# Designing a nanobody against the sickie CH domain

The starting design is a nanobody modelled against a mostly helical face of its target, the calponin-homology (CH) domain of the Drosophila melanogaster protein sickie. All structures and binding outcomes here are computed, and none should be taken as a laboratory measurement.

Target sequence: RDYAEIYTDWANYYLERAKSKRKVTDLSADCRDGLLLAEVIEAVTSFKVPDLVKKPKNQQQMFDNVNSCLHVLRSQSVGGLENITTNDICAGRLKAVLALFFALSRFKQ

Starting design: QLQLVESGGGLVQAGGSMRLSCAASRNVELPLRGWHRQAPGKQRELVAKISLIRTDYADSVKGRFTISRDNTKNTVYLQMNSLKVEDTAVYYCAAFSLAERRDYWGQGTQVTVSS

The predicted pose of the binder on its target:
């Protein structure tokens, strides 16, 4: 099964319902700045991700955004995040992004 | 456990219409749903699938069949119009739970199209 396609549709479904202007076109690449991921998290779970840099200008700011996303999910007891690092998401590593969306989709159930 | 319950099958004359329904027994998110069919002596084939945002159809049914979903009832429908004898098969609904990474299948409903 093409999980990247399935999670892309899944994310876009929730973004549309939340009236976001963002659209996922490349799941792993689009999560790298942390802003799209934060919008998806809020759309799916209602958890607000704090302290986001709205126009990240360097990799550190993107890292900080993604780190805030993961921190919120962990603090809300979203399971399955043990082997997912901020660096993997910022690198656009598809396997890590898919594991993140798997964890998020299980939590939503 | 989660069950898919099919209804709506039966006997219909060629050119007629029929609507199949597939209800999930629990209120769980099933973002990918579909219908397959198997005629005697043939392999099971995908007829239609629906994700949360897209639909897709086998070439043999395009323009005649429509898949739809009602998430408030956890139900998927297959509207079959302009039925042909070749559409005679057992129709199976399917669902994929992304959160469980598991496929679910109904037990099948017979559709018989007579000339």
């Amino acid at each position: 099964r093409d999980y990247a396609e399935i999670y892309t549709d899944w994310a876009n479904y929730y973004l549309e319902r939340a009236k976001s202007k963002r659209k996922v076109t490349d799941l792993s690449a689009d999560c790298r700045d942390g802003l799209l991921l934060a919008e998806v998290i809020e759309a799916v779970t209602s958890f607000k991700v704090p302290d986001l840099v709205k126009k990240p200008k360097n990799q550190q700011q993107m890292f900080d955004n993604v780190n805030s996303c993961l921190h919120v999910l962990r603090s809300q007891s979203v399971g399955g995040l043990e082997n997912i690092t901020t660096n993997d998401i910022c690198a656009g590593r598809l396997k890590a992004v898919l594991a993140l969306f798997f964890a998020l989709s299980r939590f939503k159930q | 456990q989660l069950q898919l319950v099919e209804s709506g099958g039966g006997l219909v004359q060629a050119g007629g219409s029929m609507r199949l329904s597939c209800a999930a027994s629990r209120n769980v998110e099933l973002p990918l749903r579909g219908w397959h069919r198997q005629a005697p002596g043939k392999q099971r084939e995908l007829v239609a699938k629906i994700s949360l945002i897209r639909t897709d159809y086998a070439d043999s049914v395009k323009g005649r069949f429509t898949i739809s979903r009602d998430n408030t009832k956890n139900t998927v429908y297959l509207q079959m119009n302009s039925l042909k004898v070749e559409d005679t098969a057992v129709y199976y609904c399917a669902a994929f739970s992304l959160a469980e990474r598991r496929d679910y299948w109904g037990q099948g409903t017979q559709v018989t199209v007579s000339s």

Residues are numbered sequentially along each chain, without an antibody numbering scheme.

All three binding loops take part. In CDR1, Glu29 hydrogen-bonds to the target's Trp10 and Tyr14. In CDR2, Leu52 and Ile53 lie against target Tyr13, Ser51 hydrogen-bonds to target Asp9, and Arg54 forms salt bridges with target Glu5 and Asp9. CDR3 spreads Phe96, Leu98 and Arg101 over a patch that includes the target's Tyr3, Ile6, Tyr7 and Phe102, while its Asp103 pairs with target Arg1.

## Trial 1: L52F and I53R

What happens when two aliphatic CDR2 residues become phenylalanine and arginine?

Prediction: L52F with I53R is expected to make little difference, so the starting design remains the running best. Phe52 keeps leucine's contacts with target Trp10 and Tyr13 and adds a backbone hydrogen bond to Asp9. Arg53 gains a salt bridge with target Glu16 but also approaches Lys23, whose positive charge may offset the gain.

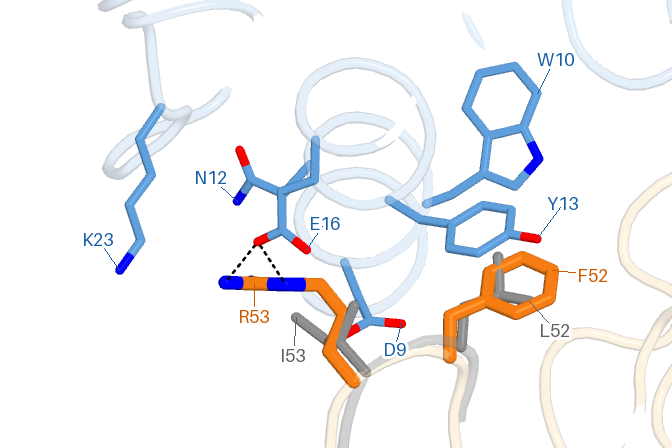
L52F and I53R near target Asp9, Trp10, Tyr13, Glu16 and Lys23, with old side chains gray, new ones orange and target residues blue. The close-ups each come from a single predicted structure, whose polar contacts are dashed; a bond that most other predictions lack is treated as absent in the text.

## Trial 2: F96E

How does an acid fare in place of CDR3's phenylalanine?

Prediction: F96E is expected to hurt. Phe96 rests against target Arg1, Tyr3 and Ile6. Glutamate forms a salt bridge with Arg1 and a hydrogen bond to Tyr3, but no longer reaches Ile6. The new polar bonds probably fail to repay the loss of nonpolar contact and the cost of taking a charge out of water.

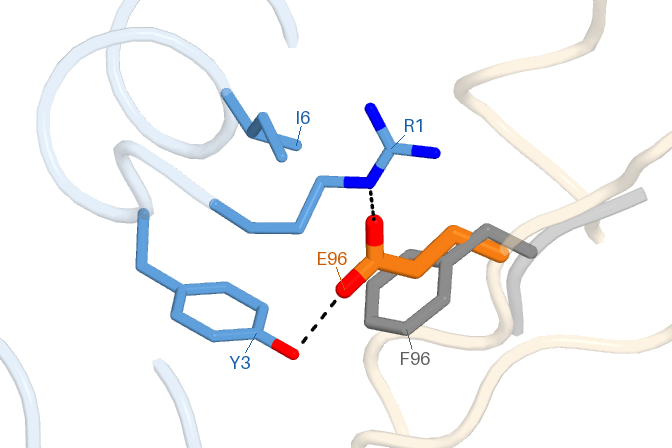
F96E beside target Arg1, Tyr3 and Ile6.

## Trial 3: L52I and L98F

What if one interface leucine becomes isoleucine and another phenylalanine?

Prediction: L52I and L98F together are expected to hurt badly. In the running best, Leu52 touches target Trp10 and Tyr13, and Leu98 touches target Ile6 and Tyr7. The variant cannot be placed reliably, so contacts do not reveal which substitution is responsible.

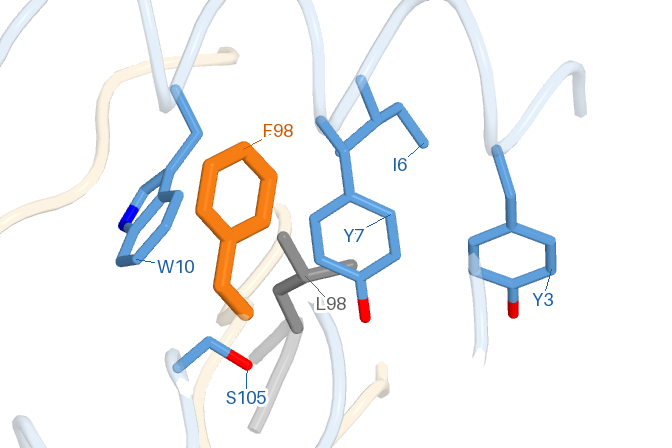
L98F among target Ile6, Tyr7, Trp10 and Ser105.

## Trial 4: L52F, R54Y and L98F

What do three new aromatic rings do to the interface?

Prediction: The combination of L52F, R54Y and L98F is expected to hurt. Phe52 keeps the same partners, and Phe98 extends to target Trp10 and Ser105. Tyr54, however, trades salt bridges with target Glu5 and Asp9 for a hydrogen bond to the former and simple contact with the latter. Removing a positive charge from this acidic patch is a plausible cause, though it is not tested alone.

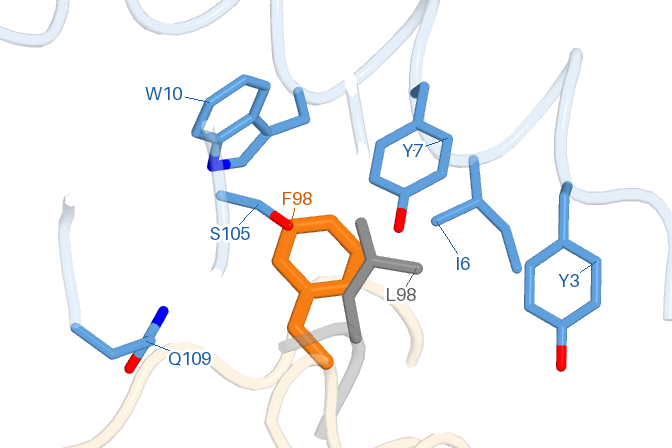
L98F with target Ile6, Tyr7, Trp10, Ser105 and Gln109.

## Trial 5: S51H, L98I and R101F

How does the design respond to histidine in CDR2 plus isoleucine and phenylalanine in CDR3?

Prediction: S51H, L98I and R101F are expected to hurt severely. They replace the serine bonded to target Asp9, the leucine on target Ile6 and Tyr7, and the arginine along target Tyr3 and Phe102. Bulkier histidine might crowd Asp9, but no dependable binding geometry emerges to check this.

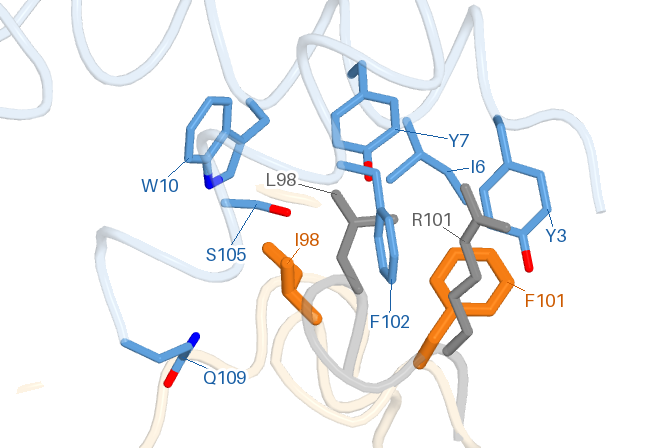
L98I and R101F, laid onto the earlier design's pose, near target Tyr3, Ile6, Tyr7 and Phe102.

## Trial 6: P31G, I53H and F96R

What follows from one substitution in each loop?

Prediction: Taken together, P31G, I53H and F96R are expected to hurt greatly, and the nanobody's position becomes uncertain. Pro31 has no lasting target contact to lose, whereas Ile53 lies against target Asp9 and Tyr13. Arginine at 96 would put a positive charge near target Arg1, and glycine could loosen CDR1, but both explanations are conjecture.

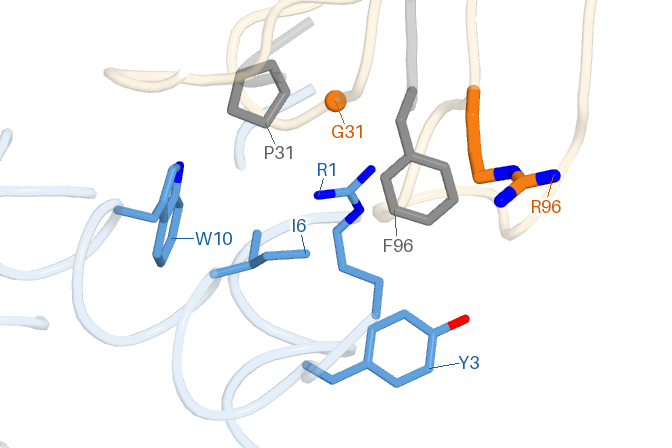
F96R and P31G with target Arg1, Tyr3, Ile6 and Trp10.

## Trial 7: L52F, I53R and D103E

What if the first trial's pair is joined by a longer acid in CDR3?

Prediction: No appreciable change is expected from L52F, I53R and D103E. The CDR2 contacts repeat those of trial 1, and Glu103 pairs with target Arg1 just as aspartate does. That salt bridge appears to tolerate either length of acid.

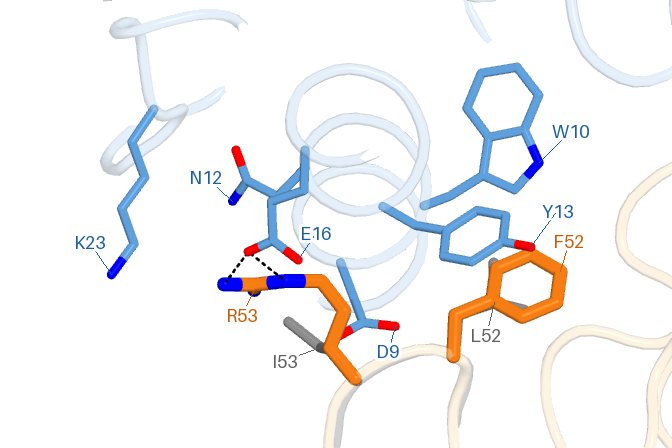
L52F and I53R facing target Asp9, Trp10, Tyr13, Glu16 and Lys23.

## Trial 8: L32N and D103P

How do asparagine in CDR1 and proline in CDR3 affect the design?

Prediction: L32N with D103P is expected to hurt substantially. Leu32 only grazes target Arg1 and Ile6, while Asp103 forms a salt bridge with Arg1 that proline cannot make. That loss may contribute, although the modelled complex is too uncertain to separate the two substitutions.

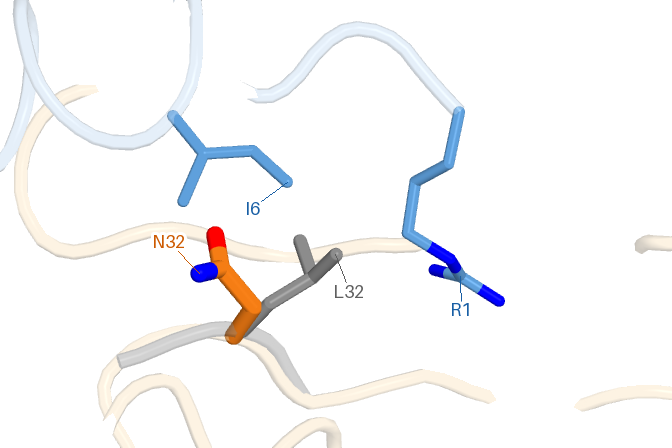
L32N near target Arg1 and Ile6.

## Trial 9: E29D, L52I and D103L

What comes of shortening one acid, removing another and placing isoleucine at 52?

Prediction: E29D, L52I and D103L are expected to hurt a great deal, leaving no trustworthy arrangement of the complex. Aspartate may fall short of Glu29's partners, target Trp10 and Tyr14, and leucine cannot form a salt bridge with target Arg1. Both L52I and loss of the acid at 103 now appear in two large setbacks, but neither appears alone.

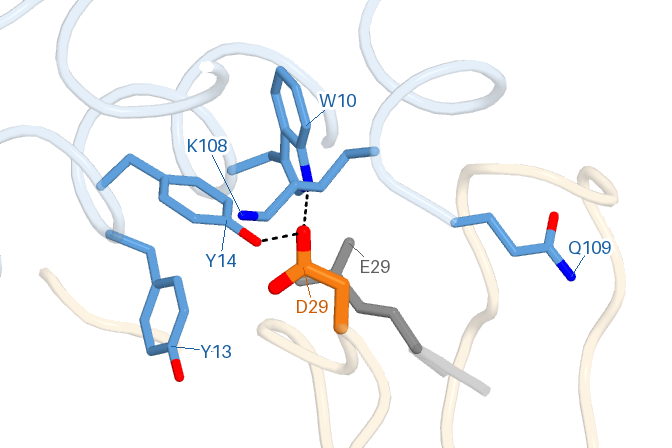
E29D beside target Trp10, Tyr13 and Tyr14.

## Trial 10: S97L and L98P

What happens when adjacent CDR3 residues become leucine and proline?

Prediction: This pair, S97L and L98P, is expected to hurt sharply. Ser97 makes no consistent contact with the target, while its neighbour Leu98 sits on target Ile6 and Tyr7. Added bulk or a constrained backbone could reshape the loop, but the variant's placement is too doubtful to tell.

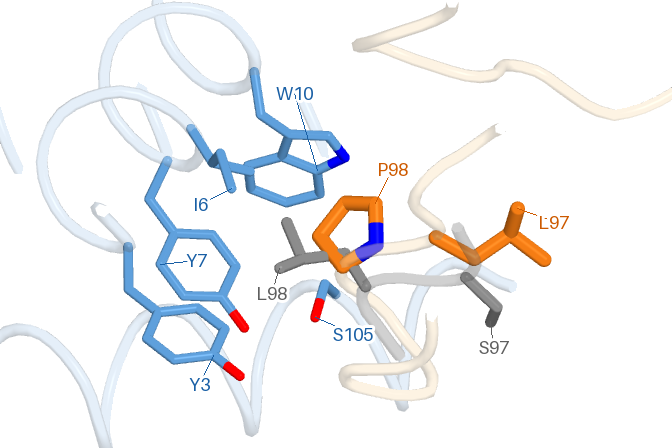
S97L and L98P near target Tyr3, Ile6, Tyr7 and Trp10.

## Trial 11: I53R and L98P

How does the same proline fare alongside arginine at 53?

Prediction: I53R with L98P is expected to help, and this variant becomes the running best. Pro98 retains contact with target Ile6 and Tyr7, adds Trp10 and makes a backbone hydrogen bond to Tyr7. Arg53 gives up isoleucine's contacts with target Asp9 and Tyr13 for a salt bridge to Glu16, still close to Lys23. Elsewhere, the binder's Arg54 loses its bridge to target Asp9, and Glu29 its hydrogen bond to target Trp10.

Proline evidently can fit at 98, which suggests that trial 10's difficulty comes from Leu97 or from the pairing.

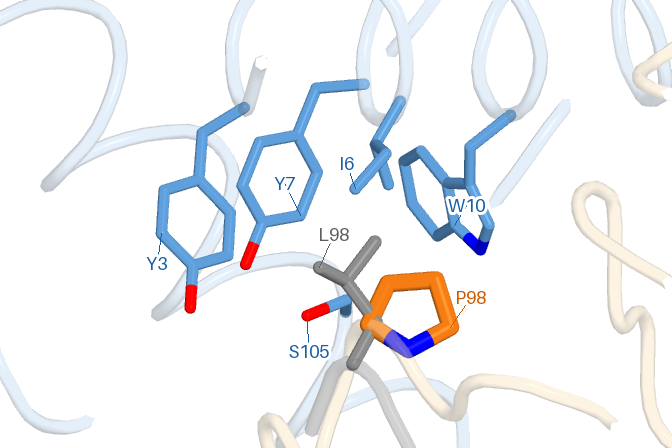
L98P against target Ile6, Tyr7 and Trp10.

## Trial 12: L30D and L52F

With Arg53 and Pro98 in place, what do an acid at 30 and a ring at 52 do?

Prediction: L30D and L52F are expected to help, and both carry forward. Leu52 in the running best touches target Asp9 and Asn12; the broader phenylalanine also reaches Tyr13 and Glu16. Asp30 just brushes target Trp10, where leucine has no stable contact, and Arg54 regains its bridge to target Asp9. Fuller CDR2 contact may explain the gain, though neither substitution is isolated.

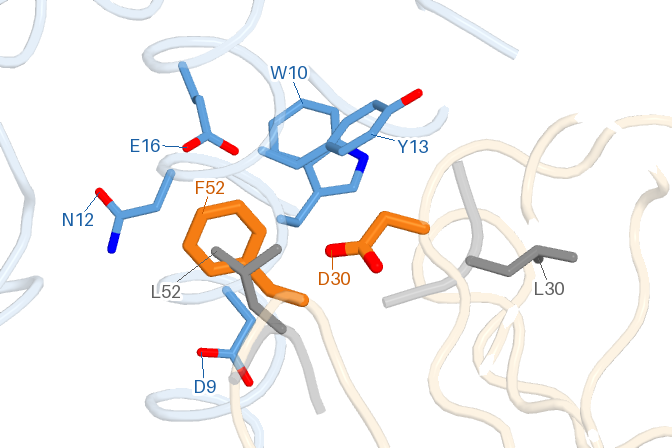
L30D and L52F with target Asp9, Trp10, Asn12, Tyr13 and Glu16.

## Trial 13: R101E

What is the effect of reversing the charge at binder position 101?

Prediction: On its own, R101E is expected to hurt heavily. Arg101 lies along target Tyr3 and Phe102 and hydrogen-bonds to Tyr7, whereas glutamate keeps only Phe102. Aromatic rings interact favorably with cations, so this patch probably suits arginine's charge as well as its reach. A new hydrogen bond from binder Glu100 to target Gln109 does not compensate.

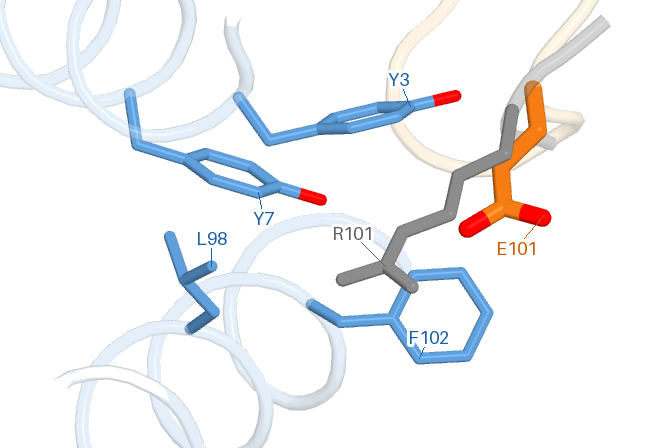
R101E among the target's Tyr3, Tyr7, Leu98 and Phe102.

## Trial 14: P31A

What happens when the CDR1 proline becomes alanine?

Prediction: P31A is expected to help, and it joins the running best. Neither residue has a persistent target contact, but the neighbours rearrange. Asp30 now settles against target Trp10 and hydrogen-bonds to it, while Glu29 leaves target Tyr14 and bonds to Tyr13. Releasing proline's backbone constraint may let the loop seat itself better.

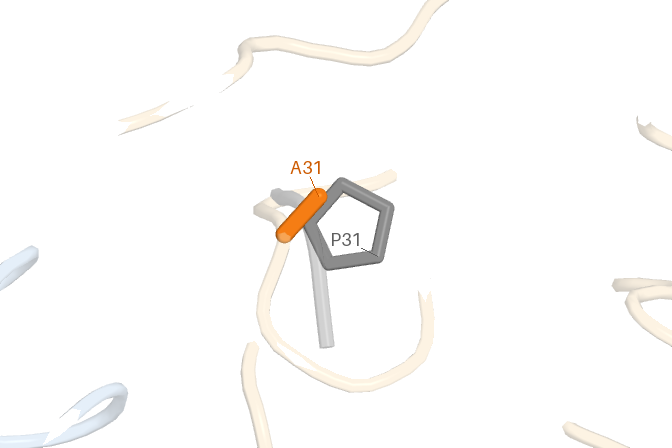
P31A, with no target residue close enough to be drawn.

## Trial 15: L32V, R33M and F52N

How do valine and methionine in CDR1 combine with an amide at 52?

Prediction: As a set, L32V, R33M and F52N are expected to help, and all three are kept. Val32 touches target Ile6 as leucine does, and neither residue at 33 steadily engages the target. Asn52 stays against target Asp9 and Tyr13, loses Asn12 and hydrogen-bonds to Glu16. An amide may suit these acidic surroundings better than a ring, but its share of the gain is unknown.

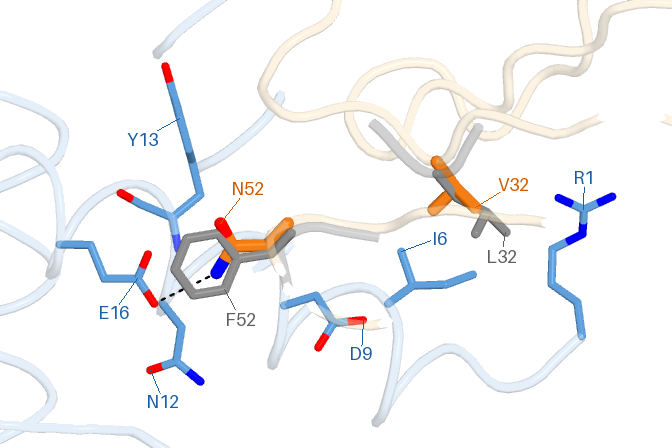
F52N and L32V with target Ile6, Asp9, Tyr13 and Glu16.

## Trial 16: S51G and R101K

What if position 51 loses its side chain and lysine supplies the charge at 101?

Prediction: S51G with R101K is expected to hurt, so the running best stands. Glycine loses serine's hydrogen bond to target Asp9 and scarcely meets that residue. Lysine keeps contact with target Tyr3 and Phe102 but lacks arginine's hydrogen bond to Tyr7. Either missing bond could account for the decline.

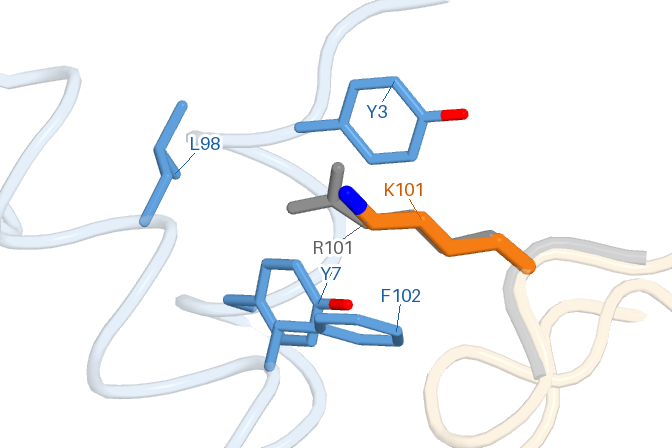
R101K beside the target's Tyr3, Tyr7, Leu98 and Phe102.

## The resulting design

The overall best is the design from trial 15, carrying L30D, P31A, L32V, R33M, L52N, I53R and L98P. It is predicted to bind far better than the starting design, and its interface is modelled with confidence.

Final design: QLQLVESGGGLVQAGGSMRLSCAASRNVEDAVMGWHRQAPGKQRELVAKISNRRTDYADSVKGRFTISRDNTKNTVYLQMNSLKVEDTAVYYCAAFSPAERRDYWGQGTQVTVSS

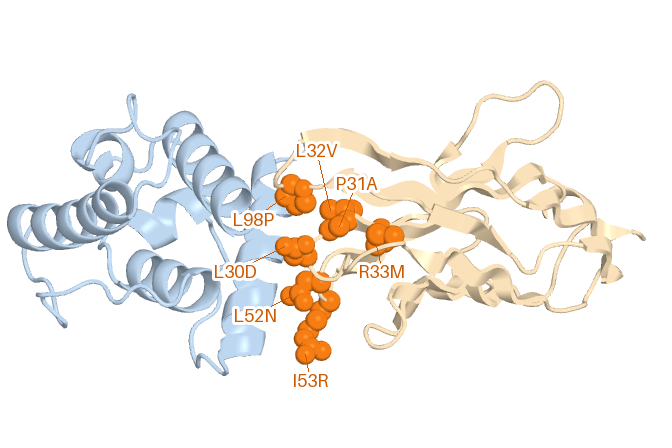
The whole final complex, with the target pale blue, the binder pale orange and side chains that differ from the start as orange spheres.

## What this target wants from a binder

Along the target's acidic stripe of Glu5, Asp9 and Glu16, the predictions favor positive charges and hydrogen-bond donors: arginines at binder positions 53 and 54, serine at 51 and asparagine at 52. The binder's Lys49 also pairs with Glu5. In CDR1, they favor acids at 29 and 30 that accept hydrogen bonds from target Trp10, Tyr13 and Tyr14, with alanine rather than proline at 31.

Over the target's Tyr3, Ile6, Tyr7 and Phe102, the favored CDR3 offers a nonpolar ring at 96, proline at 98 and arginine at 101, with either acid at 103 to meet target Arg1.

The clearest things to avoid are acids at 96 and 101, since glutamate alone is predicted to hurt at each. Replacing Ser51, Arg54 or Ser97, removing the acid at 103 and placing isoleucine at 52 also look unfavorable, although that evidence comes only from combined substitutions.